The target was lactoylglutathione lyase, with this sequence: MELSATRIVTDDVDRLVAFYETVTGASVTRLHELFAELRTSGGTLAVASSRTVPAMGPGVAEAGANRSLVLDFLVGDVDEEYARLRPVLTDVVGEPRDMPWGNRSFLLRDPDGNLVNLFTPVSTVGGAPQI

The starting design was a 94-residue minibinder: SDLFEDNETPNLSPEVLKESKKVADRIMDVVDKVVEQLKKQPGSKKRQKFFRKLKKETLRRYLARKLSLKRLRKIENFFVQVFIELRLANRPNQ

Predicted complex (target, then binder):
């Protein structure tokens, strides 16, 4: 069994494609007006128009309805990404922060409200226990 | 369910005819992409012939002005979903 892709259903493919091209710095492959792909070494993020939903089954997916999905992108330096992205982003949840579990994370939302987490594992400073 | 069943009289205004041509052209292209994906699958020759027949039937009905713009868009959307499903089916072994 393999997870072939995560597919986001959207009312505006162009806008979502532009967002993920900006955030990832990579070209999204536009295969049709209604369909695009972002391929990474770890998987494929697909973007499809809500106009394709009736052929799967009426109403089985709804654009803009995700509030529990988090897309995690491992990046080399999240502060560098934040500096690059800050002038052009409109929906930032917060600046990059160190999380108590050892990642540095930058949270933002795509134009459909999906939560995006750009993160870098940070080195843990090791020390001898104190008495 | 009949992909070509259409309860609307086609609108013959110049604006609608121009848009209908654009949609029909895109349908021809996306069906070619569907057939291209099927060629990557063993034993798909009968399905390839089926989609080539659908392409020819769509074109024939379009040229005969038997397809409304609304119906043409539904036909396009259907073939795009078929293409998406075949594309995703062929990725794990690339």
């Amino acid at each position: 069994m393999e997870l072939s892709a995560t597919r986001i259903v959207t009312d505006d493919v162009d806008r979502l494609v532009a967002f993920y091209e900006t955030v990832t710095g990579a070209s999204v492959t536009r295969l049709h007006e209604l369909f695009a792909e972002l391929r990474t070494s770890g998987g494929t993020l697909a973007v499809a128009s809500s106009r394709t939903v009736p052929a799967m089954g009426p109403g089985v997916a709804e654009a803009g309805a995700n509030r529990s999905l988090v897309l995690d992108f491992l990046v080399g330096d999240v502060d560098e990404e934040y500096a690059r992205l800050r002038p052009v982003l409109t929906d930032v949840v917060g600046e990059p922060r160190d999380m108590p579990w050892g990642n540095r994370s930058f949270l933002l939302r795509d134009p459909d409200g999906n939560l995006v987490n750009l993160f870098t594992p940070v080195s843990t400073v090791g020390g001898a226990p104190q008495i | 369910s009949d992909l070509f069943e259409d309860n609307e009289t086609p609108n013959l205004s110049p604006e609608v005819l121009k848009e209908s041509k654009k949609v029909a052209d895109r349908i021809m292209d996306v069906v070619d992409k569907v057939v291209e994906q099927l060629k990557k699958q063993p034993g798909s020759k009968k399905r390839q012939k089926f989609f080539r027949k659908l392409k020819k039937e769509t074109l024939r009905r379009y040229l005969a002005r038997k397809l409304s713009l609304k119906r043409l868009r539904k036909i396009e959307n259907f073939f795009v979903q078929v293409f998406i499903e075949l594309r995703l089916a062929n990725r794990p072994n690339q």

The site on the target combined strands, loops and a helical stretch. The strands presented Leu31, Phe35, Thr44 and Ala46 among the charged Arg7, Glu37 and Arg39. Loops supplied Ser4, Ala5, Glu33 and Leu34, while the helical part carried Arg51, Thr52, Ala55 and Met56.

All structures and outcomes were computed, not measured, and reflect how a structure prediction model rated each variant's interface. Each variant carried substitutions in the best binder so far, called the incumbent.

## Variant 1

Phe83→Tyr in helix 3 and Gln94→Glu at the binder's C-terminus left the ranking about the same. Neither this variant nor the starting design could be placed reliably on the target, so there were no contacts to interpret. Neither substitution was kept.

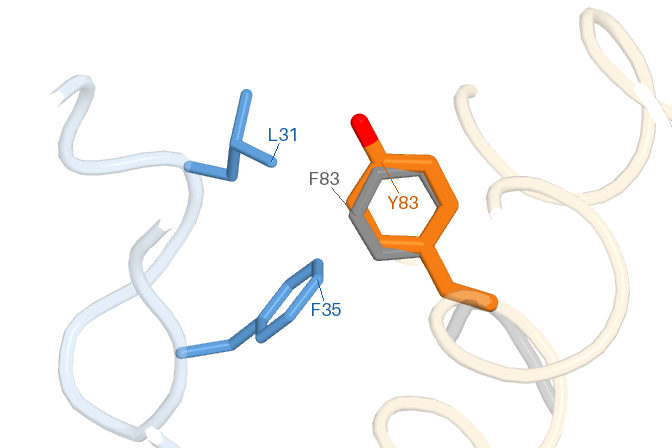
Binder Phe83→Tyr, with the old side chain gray, the new one orange, and target Leu31 and Phe35 blue. Each close-up shows one of several predicted models, with close polar atoms joined by dashes; the description keeps to bonds found in a majority of the models.

## Variant 2

Ile84→Val, also in helix 3, made little difference to the ranking and was dropped. Valine, one carbon smaller, rested against target Arg7 and Phe35, but the starting design offered no dependable pose for comparison.

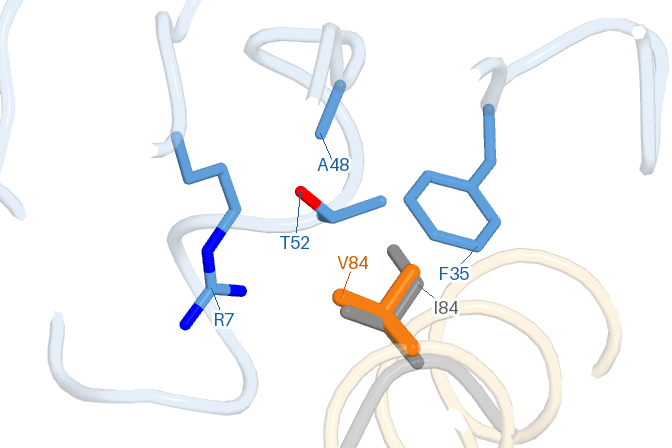
Binder Ile84→Val with target Arg7, Phe35, Ala48 and Thr52.

## Variant 3

With Leu88→Tyr in helix 3, the modelled interface improved greatly, and this variant became the incumbent. Tyr88 packed against target Ala5, Phe35, Thr44 and Ala46, hydrogen-bonded to Glu37 and made a backbone hydrogen bond with Ser4. Tyrosine probably suited this patch because its ring could cover nonpolar surface while its hydroxyl reached a carboxylate, a combination leucine lacks.

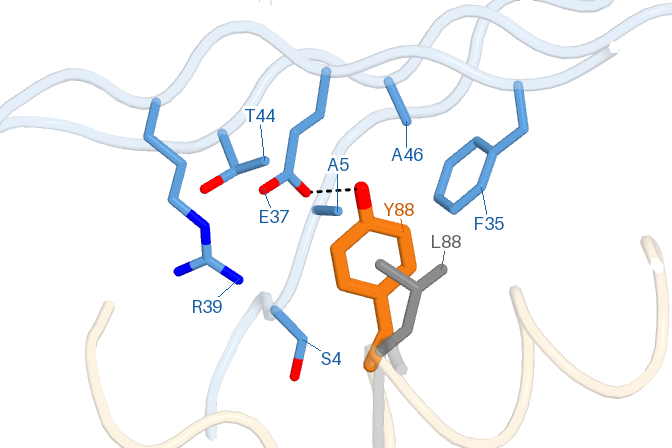
Binder Leu88→Tyr with target Ser4, Ala5, Phe35, Glu37, Thr44 and Ala46.

## Variant 4

Gln81→Asn in helix 3, together with Gln94→Asp, ranked lower and was discarded. Gln81 had hydrogen-bonded to target Arg7 and lain against Ala55 and Met56. The shorter asparagine bonded instead to the backbone of target Thr52 and lost Met56, while binder Ile84 lost contact with target Arg7. Position 94 had no stable contact in either form, so reduced reach at 81 was the likelier cause, though it was not isolated.

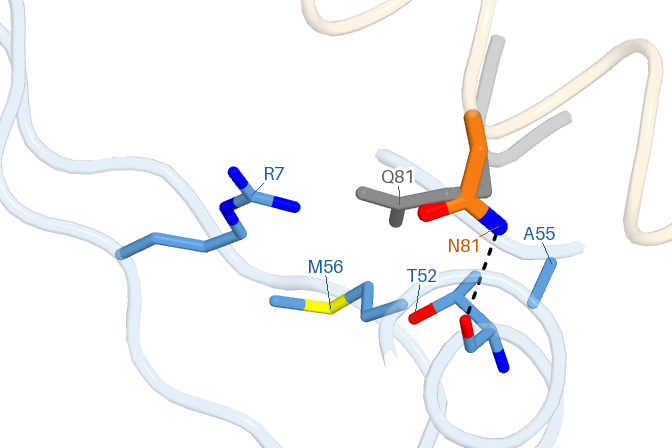
Binder Gln81→Asn with target Arg7, Thr52, Ala55 and Met56.

## Variant 5

Gln81→His and Tyr88→His were predicted to destabilize the complex. His81 stayed against target Ala55 and Met56 but lost the bond to Arg7. His88 preserved the bonds to target Ser4 and Glu37, yet its smaller ring no longer covered Phe35, Thr44 or Ala46. Either loss could have mattered, and the incumbent stood.

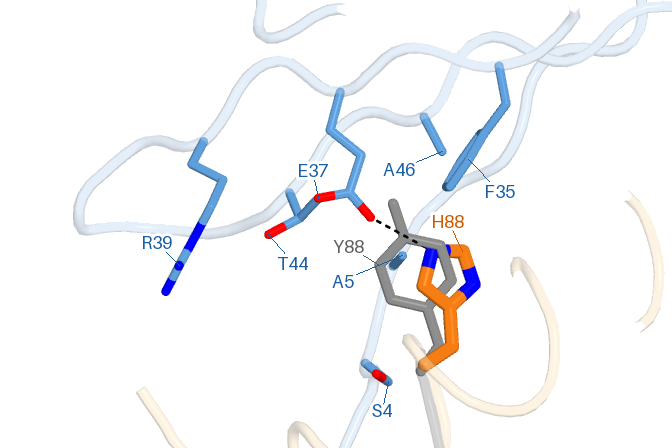
Binder Tyr88→His with target Ser4, Ala5, Phe35, Glu37, Thr44 and Ala46.

## Variant 6

Arg26→Lys in helix 1 and Asn77→Gly in helix 3 ranked higher, and both were carried forward. Lysine maintained the salt bridge to target Glu33. Glycine gave up asparagine's hydrogen bond to target Arg51, but binder Arg73 gained a backbone bond to that residue, and binder Glu76 and Gln81 settled against target Leu34 and Thr52, respectively. Removing a side chain may have let the helix sit closer, although neither substitution was tested alone.

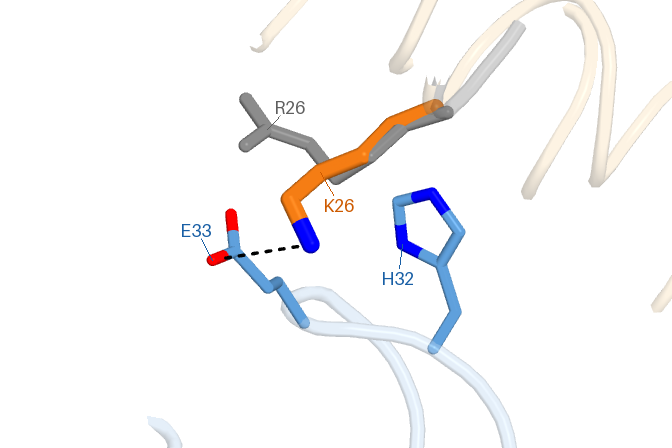
Binder Arg26→Lys with target His32 and Glu33.

## Variant 7

After Ile84→His, the modelled interface deteriorated sharply. Isoleucine had packed against target Arg7 and Phe35, whereas the histidine variant had no reliable placement. A polar ring presumably fitted poorly where a branched hydrocarbon had been, and Ile84 stayed.

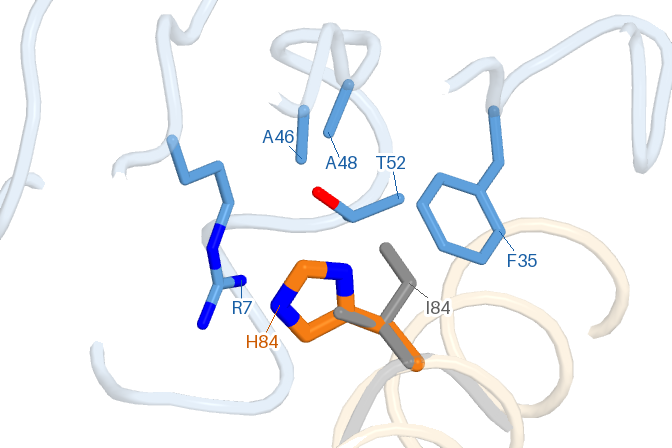
Binder Ile84→His with target Arg7, Phe35, Ala46, Ala48 and Thr52.

## Variant 8

Arg73→Glu and Arg87→Tyr, both in helix 3, ranked about level with the incumbent and were not adopted. Glu73 retained the contacts with target Arg51 while removing a like-charge pairing. Tyr87 removed another, with target Arg39, but replaced the salt bridge to Glu37 with a hydrogen bond. Binder Tyr88 also lost its backbone bond with target Ser4, so gains and losses may have cancelled.

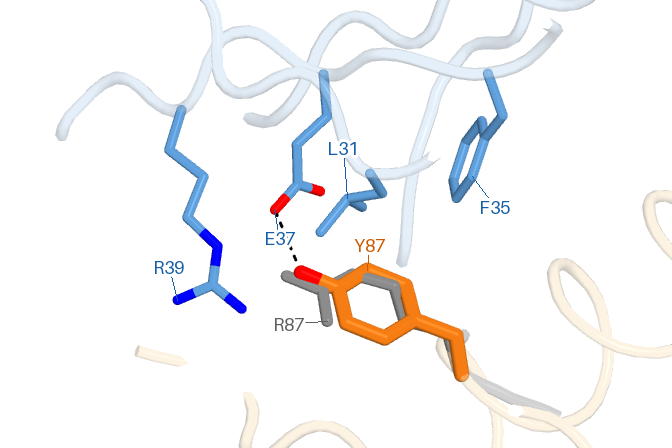
Binder Arg87→Tyr with target Leu31, Phe35, Glu37 and Arg39.

## Variant 9

Arg87→Tyr alone left the ranking essentially unchanged, and the incumbent remained. Like arginine, tyrosine lay against target Leu31 and Phe35, and here it hydrogen-bonded to Glu37 and Arg39. Relief of charge repulsion was perhaps offset by lost salt bridges, from position 87 to target Glu37 and from binder Glu85 to target Arg7.

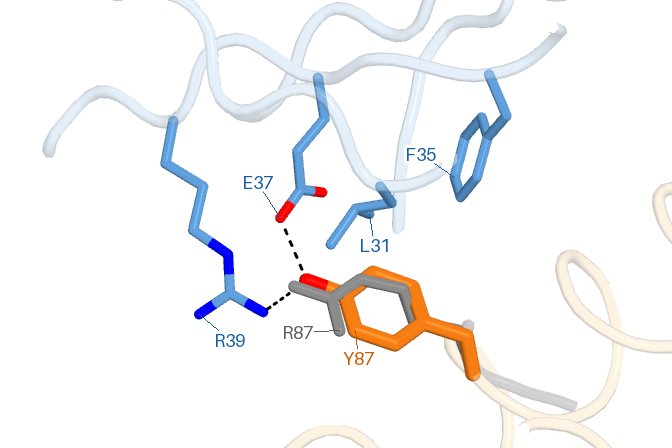
Binder Arg87→Tyr beside target Leu31, Phe35, Glu37 and Arg39.

## Variant 10

The variant carrying Ile84→Asp and Tyr88→Asn ranked far lower and was rejected. It could not be positioned with any certainty. Both original side chains had packed around target Phe35, and small polar replacements probably left that nonpolar surface without a suitable partner.

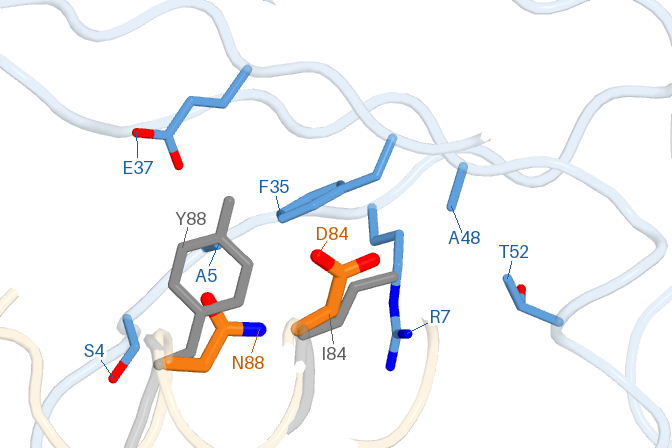
Binder Ile84→Asp and Tyr88→Asn, laid onto the incumbent's pose, with target Ser4, Ala5, Arg7, Phe35 and Glu37.

## Variant 11

Combining Lys26→Arg with Arg87→Tyr improved the modelled interface, giving a new incumbent. Tyr87 packed against target Leu31, Phe35 and Glu37 and hydrogen-bonded to the last of these. Arg26 still touched target Glu33, but lacked lysine's salt bridge and approached the like-charged target Arg51. Since variant 9 differed only at position 26, arginine was evidently preferred there alongside Tyr87. The contacts did not explain why.

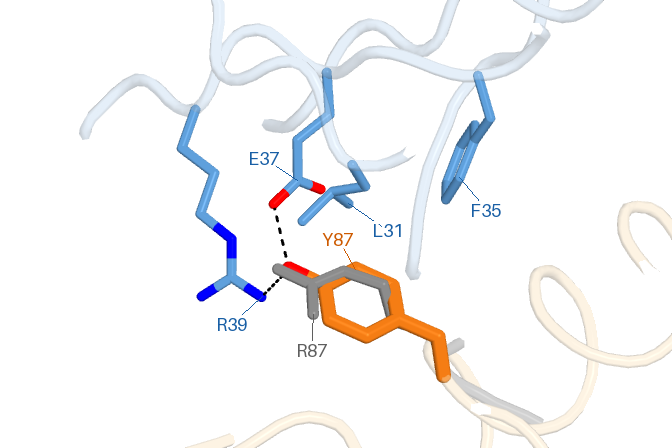
Binder Arg87→Tyr among target Leu31, Phe35, Glu37 and Arg39.

## Variant 12

Tyr88→Met and Arg91→Glu were predicted to destabilize the complex severely, and neither was kept. Methionine still reached target Ala5 and Phe35, but lost Ser4, Thr44, Ala46 and the bond to Glu37. In the binder's terminal loop, Glu91 exchanged arginine's hydrogen bond to target Thr44 for a backbone bond with Arg39. The charge reversal produced no salt bridge that might have compensated.

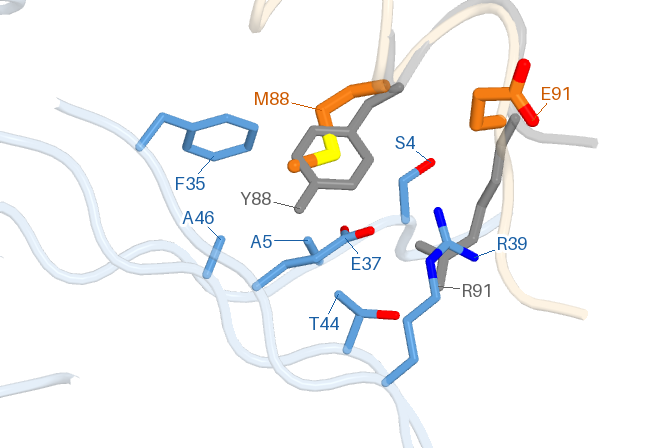
Binder Tyr88→Met and Arg91→Glu with target Ala5, Phe35, Glu37, Arg39 and Thr44.

## Variant 13

Ile84→Leu with Tyr88→Asn ranked far lower, leaving the incumbent in place. Leucine retained the packing against target Arg7 and Phe35, whereas asparagine merely grazed target Ser4. Binder Gln81 also lost its bond to target Arg7. The missing aromatic ring seemed the main liability, although leucine's different shape could have contributed.

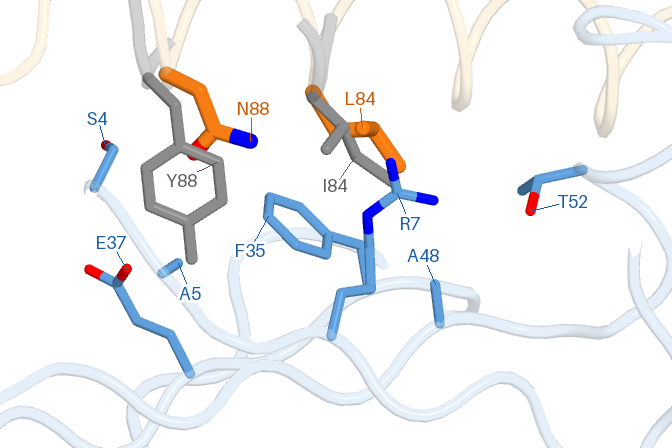
Binder Ile84→Leu and Tyr88→Asn with target Ser4, Ala5, Arg7, Phe35 and Glu37.

## Variant 14

With Gln81→Trp and Arg91→Ser, the modelled interface deteriorated markedly, and both were dropped. Tryptophan added packing against target Arg7 and Val53, but Arg7 lost its hydrogen bond from position 81 and its contact with binder Ile84. Serine only brushed target Arg39 and made no bond to Thr44. Extra bulk apparently could not make up for these losses.

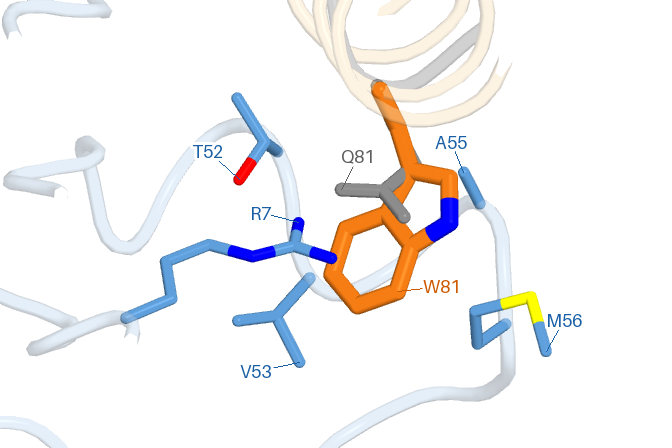
Binder Gln81→Trp with target Arg7, Thr52, Val53, Ala55 and Met56.

## Variant 15

Gln81→Arg plus Gln94→Met ranked far lower and was set aside. Arg81 still lay against target Thr52, Ala55 and Met56, but put a positive charge beside Arg7, where glutamine had made a hydrogen bond. Met94 gained contact with target Arg39, and binder Tyr88 lost target Ala46. Repulsion at position 81 was a plausible cause, though inseparable here from the terminal substitution.

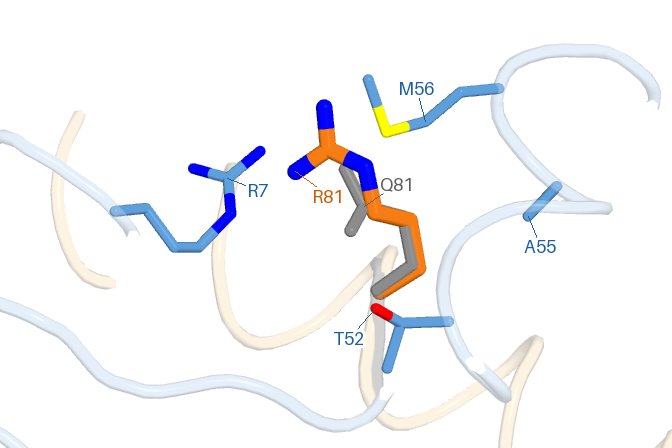
Binder Gln81→Arg with target Arg7, Thr52, Ala55 and Met56.

## Variant 16

Phe83→Leu and Ile84→Val brought a large predicted destabilization, so the incumbent held. Both smaller residues still touched target Phe35, and valine also reached Arg7, leaving little in the contacts to explain the drop. Packing may have loosened. Valine's neutrality in variant 2 was weak reassurance, because the poorly placed starting design may have had little to lose.

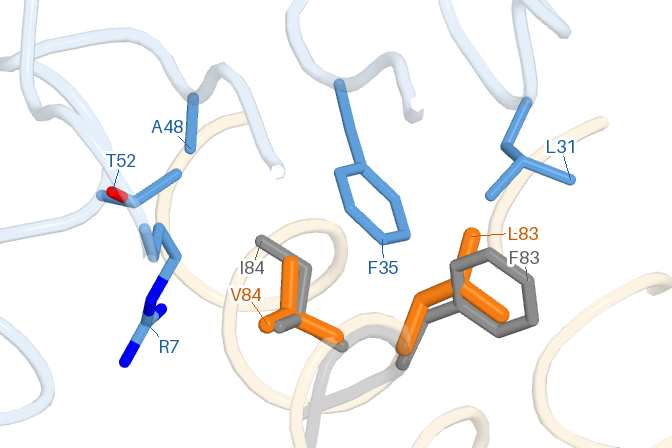
Binder Phe83→Leu and Ile84→Val with target Arg7, Leu31, Phe35, Ala48 and Thr52.

## Variant 17

Pairing Phe83→Leu with Tyr88→Phe made the modelled interface deteriorate greatly, and neither was retained. Leu83 lost target Phe35 and only skimmed Leu31. Phe88 reproduced tyrosine's packing but, lacking a hydroxyl, could not bond to target Glu37. This was consistent with a role for the hydroxyl, but Phe83→Leu had also accompanied the previous large drop and could have been responsible.

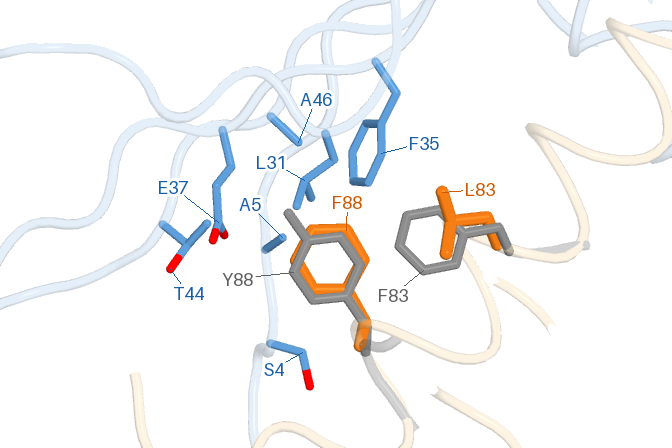
Binder Phe83→Leu and Tyr88→Phe with target Leu31, Phe35, Glu37, Thr44 and Ala46.

## What the predictions favored

Variant 11 was the best overall and ranked far higher than the start, from which it differed by Asn77→Gly, Arg87→Tyr and Leu88→Tyr.

Its sequence was: SDLFEDNETPNLSPEVLKESKKVADRIMDVVDKVVEQLKKQPGSKKRQKFFRKLKKETLRRYLARKLSLKRLRKIEGFFVQVFIELYYANRPNQ

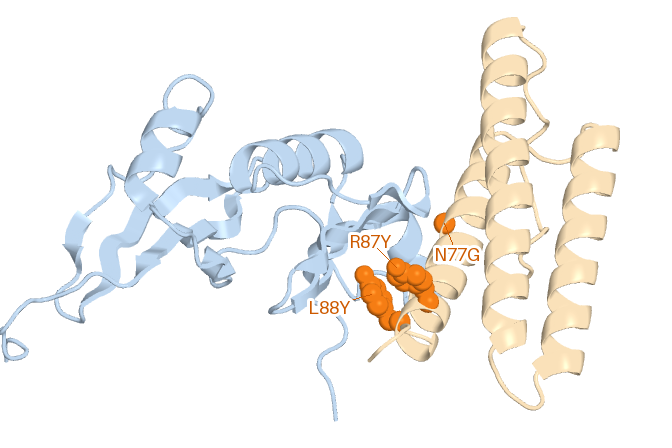
The final complex, with the target pale blue, the binder pale orange and side chains that differ from the start as orange spheres.

Helix 3 carried most of this confidently modelled interface. The clearest preference was for tyrosine at binder position 88, with its ring against target Ala5, Phe35, Thr44 and Ala46 and a hydrogen bond to Glu37. The predictions also favored sizeable nonpolar side chains, binder Phe83 and Ile84, around target Phe35. At position 81 they favored glutamine, neutral and long enough to hydrogen-bond to target Arg7.

Support at the edges was more conditional. Binder Gly77 entered only in a pair, Tyr87 ranked higher only alongside Arg26, and Arg91, which bonded to target Thr44, was never replaced alone.

The predictions argued against histidine at binder position 84. On the evidence of paired substitutions, they also disfavored aspartate there, shrinking 83 and 84 together, removing the ring or hydroxyl at 88, and putting a shorter, aromatic or positively charged side chain at 81.